Side-chain mutations in a nanobody designed against the ATP synthase epsilon chain

The target was the ATP synthase epsilon chain from Acetobacteraceae, taken as this sequence: MPLRVEIVSPAKRLVDRQVDMVVVPGMEGNIAAMPGRAPLMLQLRGGVVALYENEKIIDRYFVDGGFVDMGADHCTILADSARLMHELSADKAKDRLQELENDLAHVGSRAEDPYDAYDRLRAEIQKAQAEIEASEGHH

The starting binder was a nanobody of 117 residues: EVQLVESGGGLVQPGGSLTLSCAASGFTSSISLAAWYRQAPGKKRELVAYINSYGGKGYMKSVKGRFTISRDNAKNSVYLQMNSLRAEDTAVYYCAALYEGEPFNYWGQGTLVTVSS

Computed backbone of the complex, before any changes:
Amino acid sequence: MPLRVEIVSPAKRLVDRQVDMVVVPGMEGNIAAMPGRAPLMLQLRGGVVALYENEKIIDRYFVDGGFVDMGADHCTILADSARLMHELSADKAKDRLQELENDLAHVGSRAEDPYDAYDRLRAEIQKAQAEIEASEGHH
Amino acid sequence: EVQLVESGGGLVQPGGSLTLSCAASGFTSSISLAAWYRQAPGKKRELVAYINSYGGKGYMKSVKGRFTISRDNAKNSVYLQMNSLRAEDTAVYYCAALYEGEPFNYWGQGTLVTVSS
């Protein structure tokens, strides 16, 4: 029984197709969605969503965090943003990482609630680092 | 045309509660997923909560345990119950819906929630 995968961003539905399995970047590690799994909902970190057919990866997408809702016959990814792998730029992500690291260094002088600001910046830093890794092609 | 209208925003003290409502109208196929997003000044729009057609629900970490999303298919409405509100919950809240067979998410105009400290 195939699995219906959807990847949806605030603007559009990027993917709607049937596959054998999807691997998603969960906050606690990569997790597979496949037919017959119990319902599971969790938050995503920045990283690569991989679609599988016949035990082979057939497509990859980069997501900048979001949520996944998976069940016995579906996997719906609500991405904060989603891009094709060729749309990624290591150079732009490195520039963004530098800006975020500068912002992190100055949180205490600007933020009314420094701990919340640190958490948000660390999440954005993780997304930039993940984009650099994905852009530089280890898969 | 699908039209989404949010309501229920306002000014509330920390620790208080609000219920946001989102009413949908127009021709629709089945709603596959509905969600609440929020955008604070100077920040990116972020997903707060969603509810799927199977009744499954998801929340961002900072609101889990305080917010509850629900839907009423008969009224074509989606709700966000917000309890134990904090200053960092101050934002414009948007309702979004994804329909079966549609490439686009539909959005409301937003409703402002202000939590004064």
């Amino acid at each position: 029984m195939p699995l219906r995968v959807e990847i949806v961003s605030p603007a559009k539905r990027l993917v709607d197709r049937q596959v054998d399995m999807v691997v998603v970047p969960g906050m606690e590690g990569n997790i597979a969605a496949m037919p017959g799994r119990a319902p599971l909902m969790l938050q995503l970190r920045g990283g690569v969503v991989a679609l599988y057919e016949n035990e082979k990866i057939i497509d990859r997408y980069f997501v900048d965090g979001g949520f996944v809702d998976m069940g016995a016959d579906h996997c719906t990814i609500l991405a904060d943003s989603a891009r094709l792998m060729h749309e990624l730029s290591a150079d732009k992500a490195k520039d963004r990482l530098q800006e975020l690291e500068n912002d992190l260094a100055h949180v205490g002088s600007r933020a009314e609630d420094p701990y919340d600001a640190y958490d948000r910046l660390r999440a954005e830093i993780q997304k930039a680092q993940a984009e650099i890794e994905a852009s530089e092609g280890h898969h | 045309e699908v039209q989404l209208v949010e309501s229920g925003g306002g000014l509330v003290q920390p620790g208080g509660s609000l219920t946001l409502s989102c009413a949908a109208s127009g021709f629709t196929s089945s709603i596959s997923l509905a969600a609440w997003y929020r955008q604070a000044p100077g920040k990116k729009r972020e997903l707060v909560a969603y509810i799927n057609s199977y009744g499954g629900k998801g929340y961002m970490k900072s609101v889990k345990g305080r917010f509850t999303i629900s839907r009423d298919n008969a009224k074509n409405s989606v709700y966000l119950q917000m309890n134990s509100l904090r200053a960092e919950d101050t934002a414009v809240y948007y309702c979004a819906a994804l329909y079966e067979g549609e490439p686009f998410n539909y959005w409301g105009q937003g409703t402002l929630v202000t939590v004064s400290s």

The site lay mainly on the target's strands. It comprised a hydrophobic patch (Met41, Phe67 and Leu78) bordered by Asp69, and a segment from Arg4 to Arg13 that turned through a loop at Pro10 and Ala11. The nanobody covered the patch chiefly with CDR2 and framework residues, and met the segment with CDR3. Numbering runs sequentially along each chain and follows no antibody scheme; below, residues belong to the binder unless assigned to the target. Nothing was measured at the bench, and all structures and effects on binding were computed.

Each candidate was made from the best design so far, termed the template, and compared with it. The first, p.Asn105Thr, was predicted to be neutral and was not retained. In CDR3, Asn105 had formed a hydrogen bond to the backbone of target Ser9, whereas threonine only grazed the target from Val8 to Arg13. Losing that bond carried no evident cost.

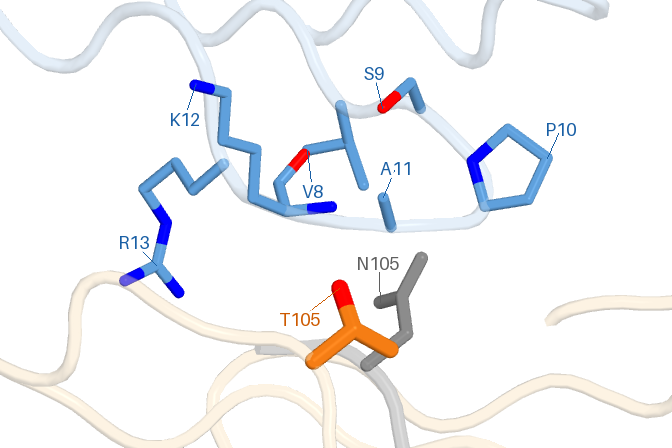
The p.Asn105Thr mutation, with the old side chain in gray, the new one in orange and target residues Val8 to Arg13 in blue. In every panel, a dashed line is a polar contact in that particular model; the text goes by what most predictions agree on, which may be fewer bonds.

The CDR2 mutation p.Gly58Ala was predicted to be beneficial and entered the template. Glycine had scarcely reached target Phe67, while alanine rested against it. The added methyl group probably filled a small space beside the aromatic ring.

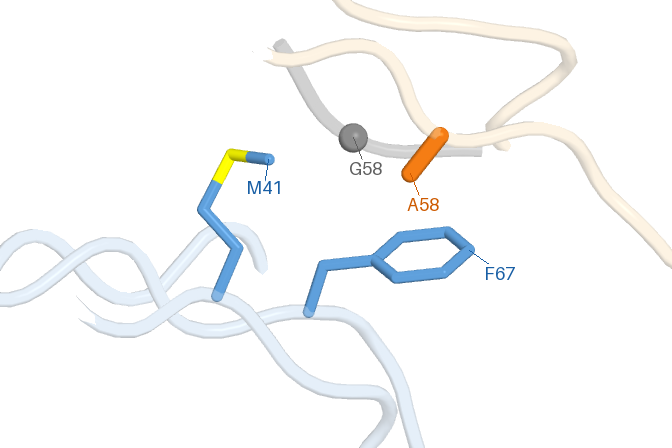
The p.Gly58Ala mutation with target Met41 and Phe67.

A candidate carrying p.Pro103Tyr underperformed in silico and was set aside. Pro103, in CDR3, had made only glancing contact with target Arg13 in the template. The mutant could not be placed reliably on the target, so no contacts explained the loss.

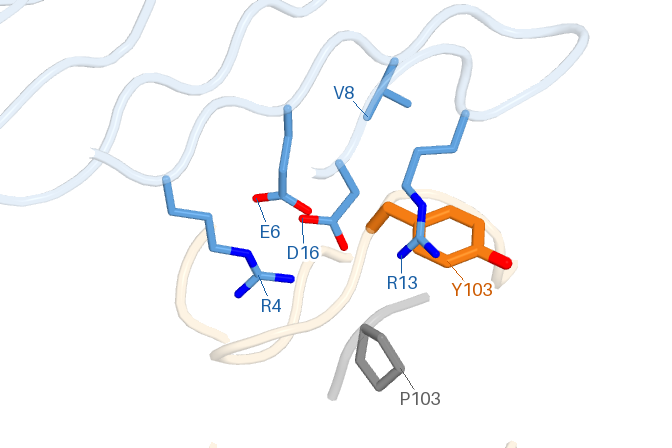
The p.Pro103Tyr variant laid onto the template's pose, with target Arg4, Glu6, Val8, Arg13 and Asp16.

Together, p.Tyr50Phe, p.Leu98Trp and p.Pro103Tyr outperformed the template in silico, and all three were carried forward. In CDR2, Phe50 gave up tyrosine's hydrogen bond to the backbone of target Val68 but stayed against target Met41, Phe67 and Leu78. In CDR3, Leu98 had merely brushed target Glu6, whereas the larger tryptophan lay against target Val8, Ser9, Pro10, Arg13 and Leu78 and hydrogen-bonded to the backbone of that serine. Tyr103 replaced proline's marginal contact with packing on target Lys12 and a main-chain hydrogen bond to target Arg13.

The pose also shifted, bringing Ser32 into a hydrogen bond with target Arg13, Tyr54 against target His74 and Ala58 against target Met41. The gain could not be assigned to any one mutation, but a substitution that was unfavorable alone had evidently been accommodated in combination.

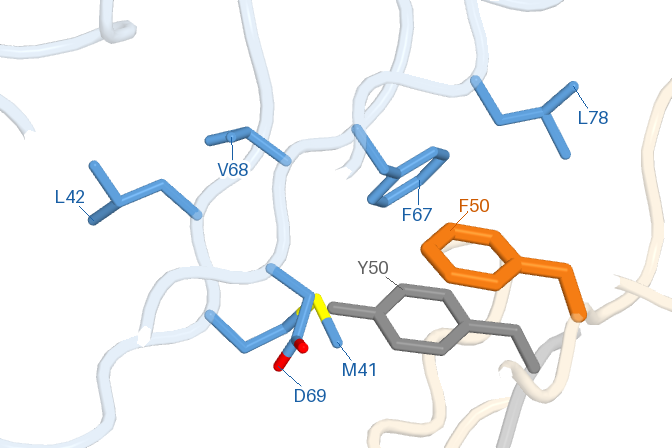
The p.Tyr50Phe mutation among target residues including Met41, Phe67, Val68 and Leu78.

The combination of p.Phe50Tyr, p.Glu100Arg and p.Asn105Phe was predicted to be strongly deleterious and was discarded. In the template, Phe50 had covered the hydrophobic patch, Glu100 had formed a salt bridge with target Arg4 while lying near target Asp16, and Asn105 had bonded to the backbone of target Pro10 and touched target Ala11. No dependable pose emerged for the candidate. Repulsion between arginines and crowding at the target loop were both plausible, but the effects could not be separated.

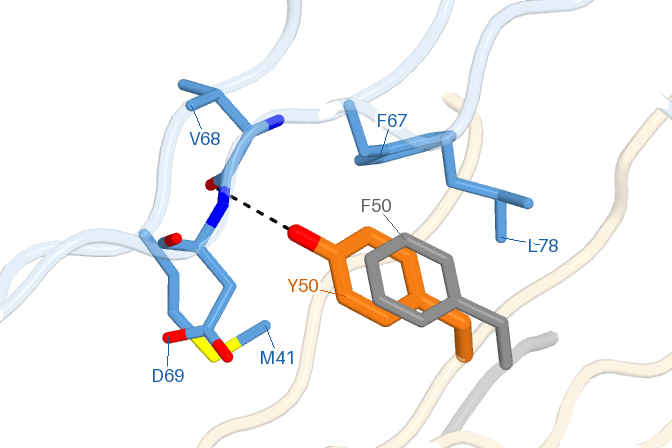
The p.Phe50Tyr mutation with target Met41, Phe67, Val68, Asp69 and Leu78.

On the current template, p.Asn105Thr was expected to help, and it was adopted. Asparagine had hydrogen-bonded to the target backbone at Pro10, while threonine did so at Ser9, Pro10, Ala11 and Lys12 and nestled against the loop. Trp98 lost its contact with target Pro10. A short hydroxyl-bearing side chain appeared to suit the exposed peptide groups of this turn. The same mutation had earlier been neutral, which suggested that the intervening changes had positioned it to reach them.

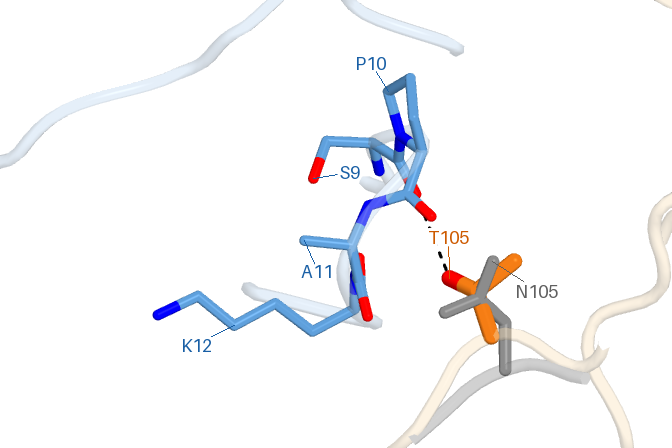
The p.Asn105Thr mutation beside target Ser9, Pro10, Ala11 and Lys12.

A candidate with p.Ser32Tyr, p.Tyr103Leu and p.Thr105Ile underperformed severely in silico, leaving the template unchanged. Ser32, in CDR1, had hydrogen-bonded to target Arg13, Tyr103 had engaged target Lys12 and Arg13, and Thr105 had held the loop backbone. Isoleucine is branched like threonine but lacks its hydroxyl, which may have contributed. With three mutations and no trustworthy pose, the cause remained open.

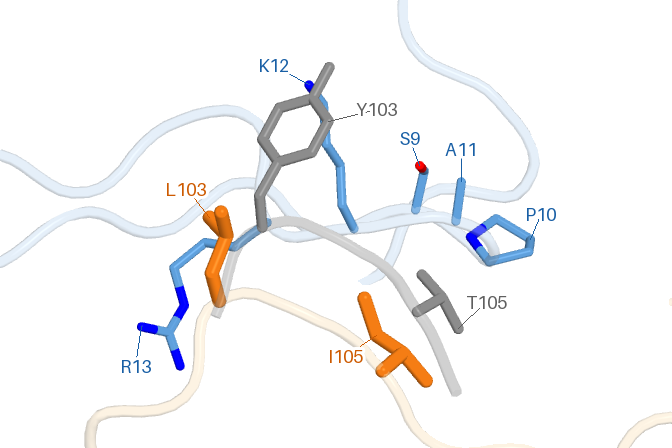
The p.Thr105Ile and p.Tyr103Leu mutations with target residues Ser9 to Arg13.

In CDR2, p.Tyr54Lys was expected to hurt and was not kept. The tyrosine ring had leaned on target His74, whereas lysine found no stable partner. The bond from Ser32 to target Arg13 and the packing of Trp98 on target Ser9 also disappeared, and Glu88 approached the like-charged target Asp113. A new contact between Asn52 and target Met41, and the separation of Glu100 from target Asp16, apparently did not compensate.

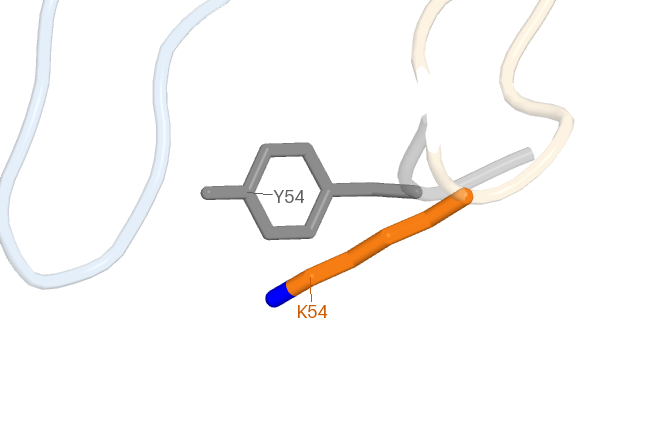
The p.Tyr54Lys mutation, with the old binder laid onto the new pose and no target residue near enough to be drawn.

The set p.Ser32Asp, p.Trp98Tyr and p.Tyr103Phe was predicted to be neutral, so the template stood. Asp32 exchanged serine's hydrogen bond for salt bridges with target Arg4 and Arg13, but also sat near the acidic target Glu6 and Asp16. Tyr98 preserved tryptophan's contact with target Val8 and its bond to target Ser9, and touched target Lys12 but no longer Leu78. Phe103 kept the main-chain bond to target Arg13 and packed there instead of on target Lys12. Elsewhere, Asn52 gained a bond to target Thr76, while Leu33 left target Leu78 and Thr105 lost its bond to target Ser9. Gains and losses may have cancelled.

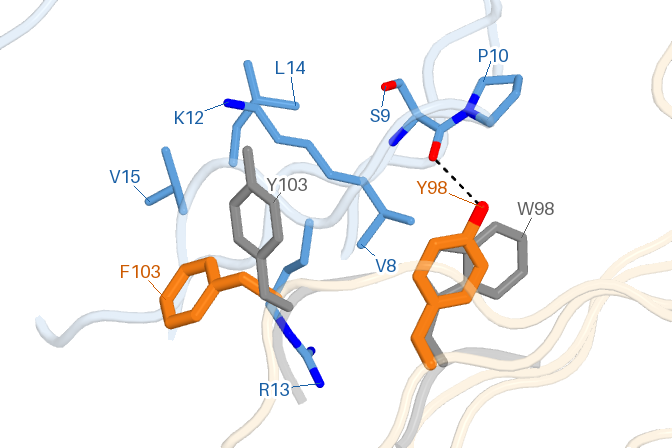
The p.Trp98Tyr and p.Tyr103Phe mutations with target residues including Val8, Ser9, Lys12 and Arg13.

The CDR3 mutation p.Phe104Asp outperformed the template in silico and was incorporated. Phenylalanine had only skimmed target Ala11 and Lys12, and aspartate made no persistent contact, so the contacts did not account for the gain. Longer-range attraction to this basic stretch of the target was one possibility.

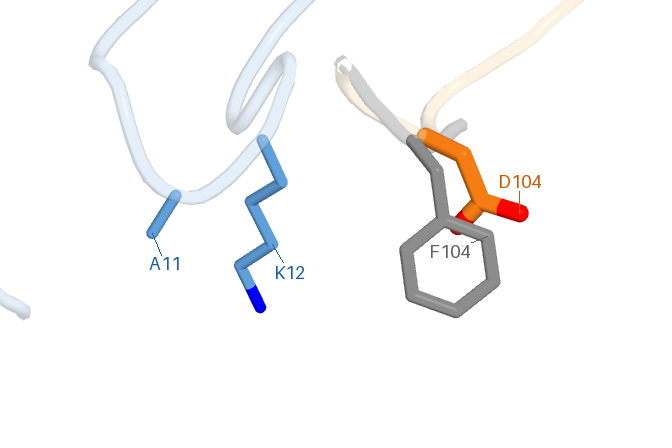
The p.Phe104Asp mutation with target Ala11 and Lys12.

The mutation p.Phe50Arg was predicted to be highly deleterious and was rejected. Phe50 had sat against target Met41, Phe67 and Leu78, and the arginine variant had no credible placement. Burying a charge on this nonpolar surface would presumably cost more in lost hydration than packing could repay.

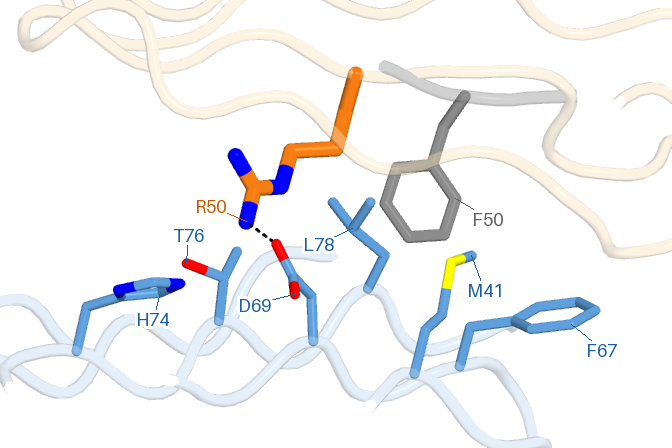
The p.Phe50Arg mutation with target residues including Met41, Phe67, Asp69 and Leu78.

With p.Asn52Lys, the design underperformed in silico, and asparagine was kept. This CDR2 residue had hydrogen-bonded to target Asp69. Lysine formed a salt bridge there, bonded to target His74 and lay against target Thr76, while Lys44 paired with target Glu124. However, Tyr37, Tyr54 and Trp98 lost their packing on target Pro10, His74 and Leu78, respectively. The long side chain seemed to gain its polar contacts at the expense of the surrounding fit.

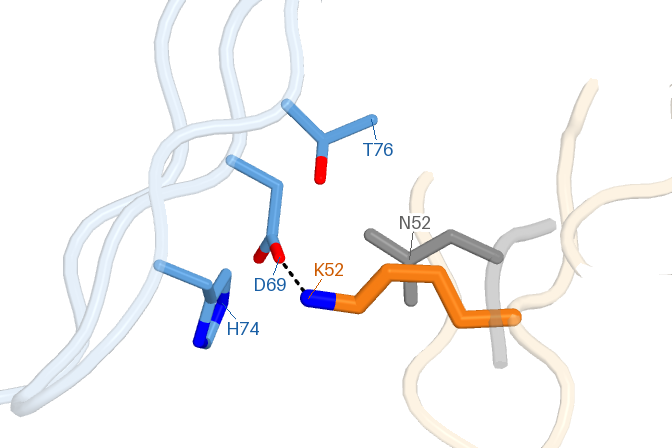
The p.Asn52Lys mutation with target Asp69, His74 and Thr76.

The reversion p.Phe50Tyr, made alone, was expected to hurt and was dropped. Tyrosine still touched target Phe67 and Leu78 but exchanged target Met41 for Asp69. Leu33 also lost contact with target Leu78, and Ala58 with target Phe67. Taken with the arginine result, this suggested that the patch preferred a wholly nonpolar ring, with even an added hydroxyl disturbing its neighbors.

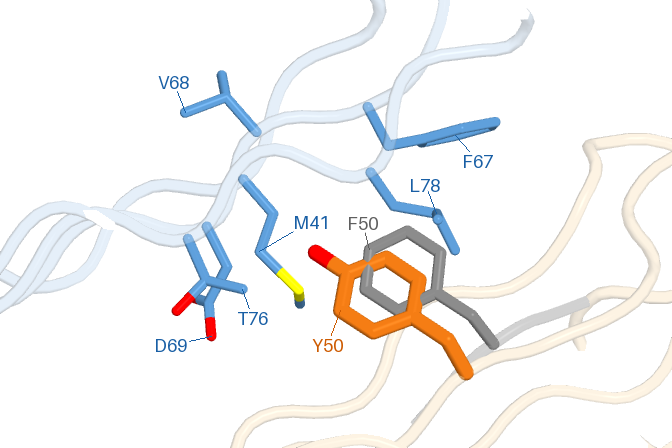
The p.Phe50Tyr mutation amid target residues including Met41, Phe67, Asp69 and Leu78.

Removing a side chain through p.Tyr54Gly was predicted to be deleterious, and the template was retained. Tyr54 had been packed against target His74 and hydrogen-bonded to target Arg4. Glycine supplied neither interaction, and an added contact between Thr105 and target Ala11 was apparently too little to offset this.

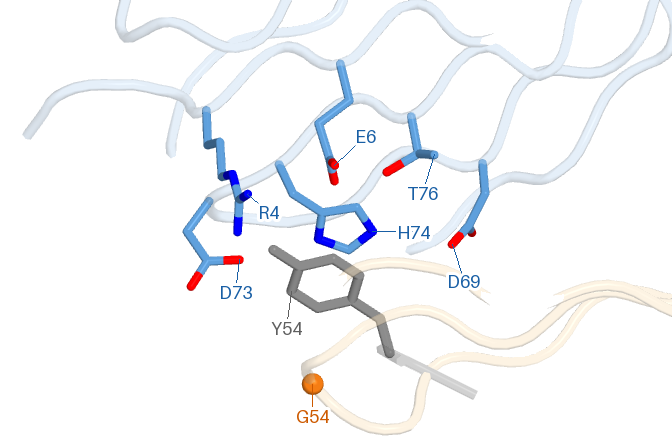
The p.Tyr54Gly mutation with target residues including Arg4, Asp73 and His74.

Introduced together, p.Tyr59Asp, p.Tyr103Arg and p.Thr105Arg were expected to hurt greatly, and none was kept. Tyr59 in CDR2 had hardly met target Phe67, but Tyr103 had lain along target Arg13 and Thr105 had bonded to the loop backbone. The candidate's pose was too uncertain to interpret. Placing arginines near target Lys12 and Arg13 could have caused repulsion and crowding, although no mutation was isolated.

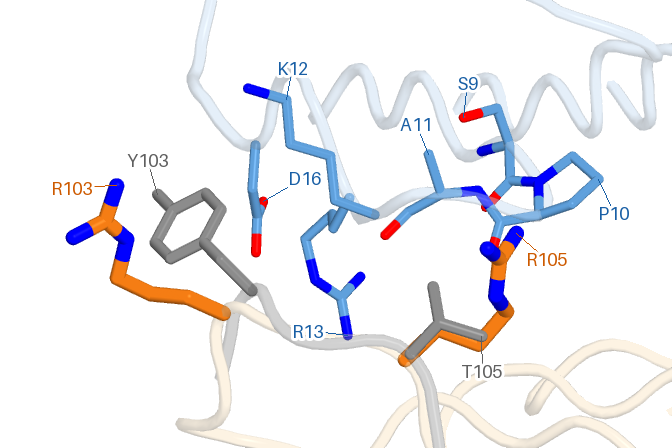
The p.Thr105Arg and p.Tyr103Arg mutations laid onto the template's pose, with target Ser9 to Arg13 and Asp16.

When p.Tyr54Lys recurred on the template containing Asp104, it underperformed by a wide margin in silico and was again discarded. Lysine now formed a salt bridge with target Asp73, in place of tyrosine's contacts with target Arg4 and His74. An ion pair on a flexible side chain seemed a poor substitute for the ring and its hydroxyl, consistent with the earlier losses at this position.

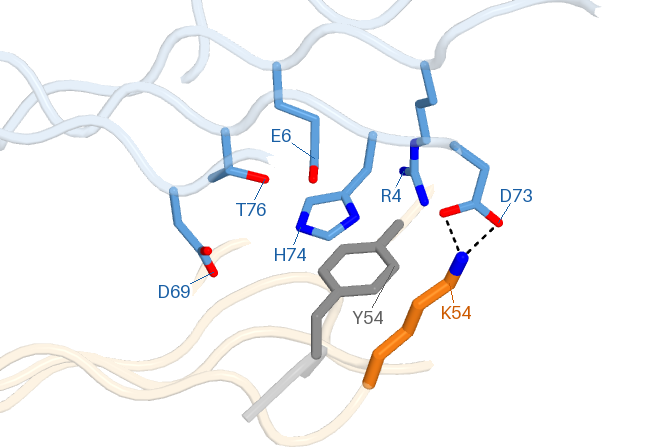
The p.Tyr54Lys mutation with target residues including Arg4, Asp73 and His74.

The mutation p.Asn52Thr was predicted to be beneficial and joined the template. Threonine maintained asparagine's hydrogen bond to target Asp69 and also packed against that residue. Unlike lysine, this compact side chain left neighboring contacts intact, which probably explained their opposite outcomes.

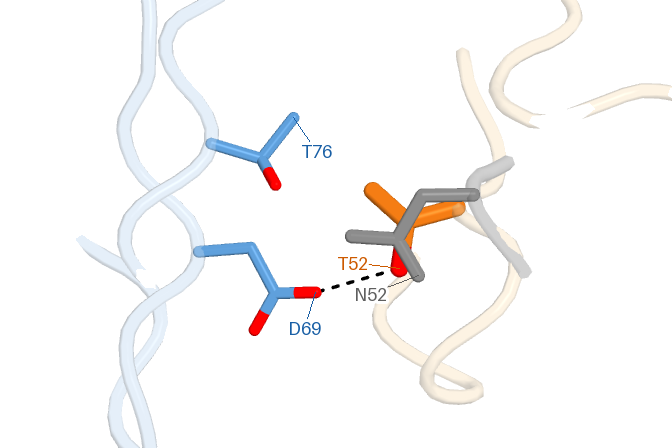
The p.Asn52Thr mutation with target Asp69 and Thr76.

A candidate combining p.Ser32Tyr, p.Thr52Val and p.Glu102Tyr was predicted to be markedly deleterious and was not adopted. Tyr32 bonded to and rested on target Glu6, abandoning serine's bond to target Arg13. Val52 still touched target Asp69 but had no hydroxyl to bond with it, and Tyr102 lost the backbone hydrogen bond that Glu102 had made to target Arg13. Leu33 also parted from target Val8, and Thr105 lost a bond to target Ala11. The loss of several polar anchors was a likely cause, though their shares were unknown.

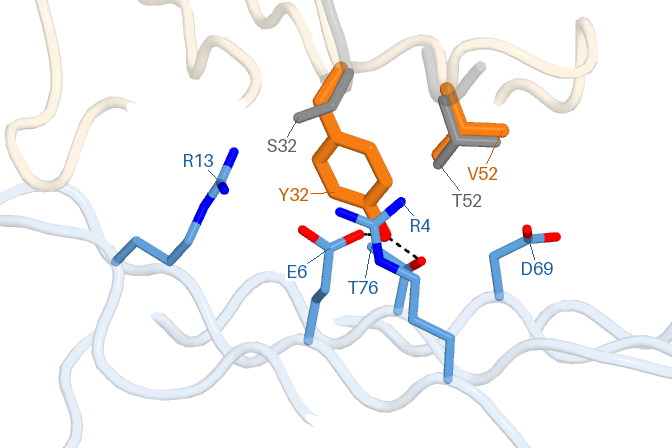
The p.Ser32Tyr and p.Thr52Val mutations with target Arg4, Glu6, Arg13, Asp69 and Thr76.

The best design overall carried p.Tyr50Phe, p.Asn52Thr, p.Gly58Ala, p.Leu98Trp, p.Pro103Tyr, p.Phe104Asp and p.Asn105Thr. It far outperformed the starting nanobody in silico, and its interface was predicted with confidence.

Its sequence was: EVQLVESGGGLVQPGGSLTLSCAASGFTSSISLAAWYRQAPGKKRELVAFITSYGGKAYMKSVKGRFTISRDNAKNSVYLQMNSLRAEDTAVYYCAAWYEGEYDTYWGQGTLVTVSS

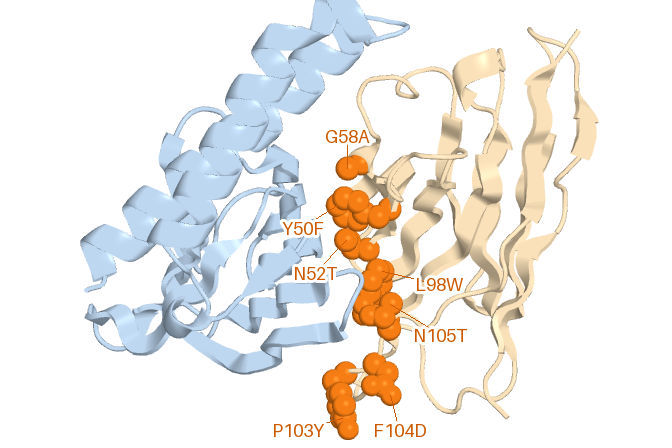
The whole final complex, with the target in pale blue, the binder in pale orange and side chains that differ from the start as orange spheres.

The predictions favored nonpolar cover for target Met41, Phe67 and Leu78, provided by phenylalanine at binder position 50 and alanine at 58, with support from Leu33 and Leu47. At the edge of that patch, they favored a compact hydrogen-bonding residue at 52, against target Asp69, and tyrosine at 54, reaching target Arg4 and His74. In CDR3, threonine at 105 suited the target's loop backbone once the pose had shifted. The preferred designs also had aromatic residues at 98 and 103, whose separate benefits were not established, and aspartate at 104, whose benefit was unexplained. They preserved the bonds to target Arg13 from Ser32 and the CDR3 backbone, and the salt bridge from Glu100 to target Arg4.

The predictions disfavored a hydroxyl or positive charge at 50, lysine at 52 and loss of the ring at 54. Bulkier residues at 105 and tyrosine at 32 also warranted caution, although they were seen only in combinations. New salt bridges gave no predicted advantage where they came at the cost of existing packing.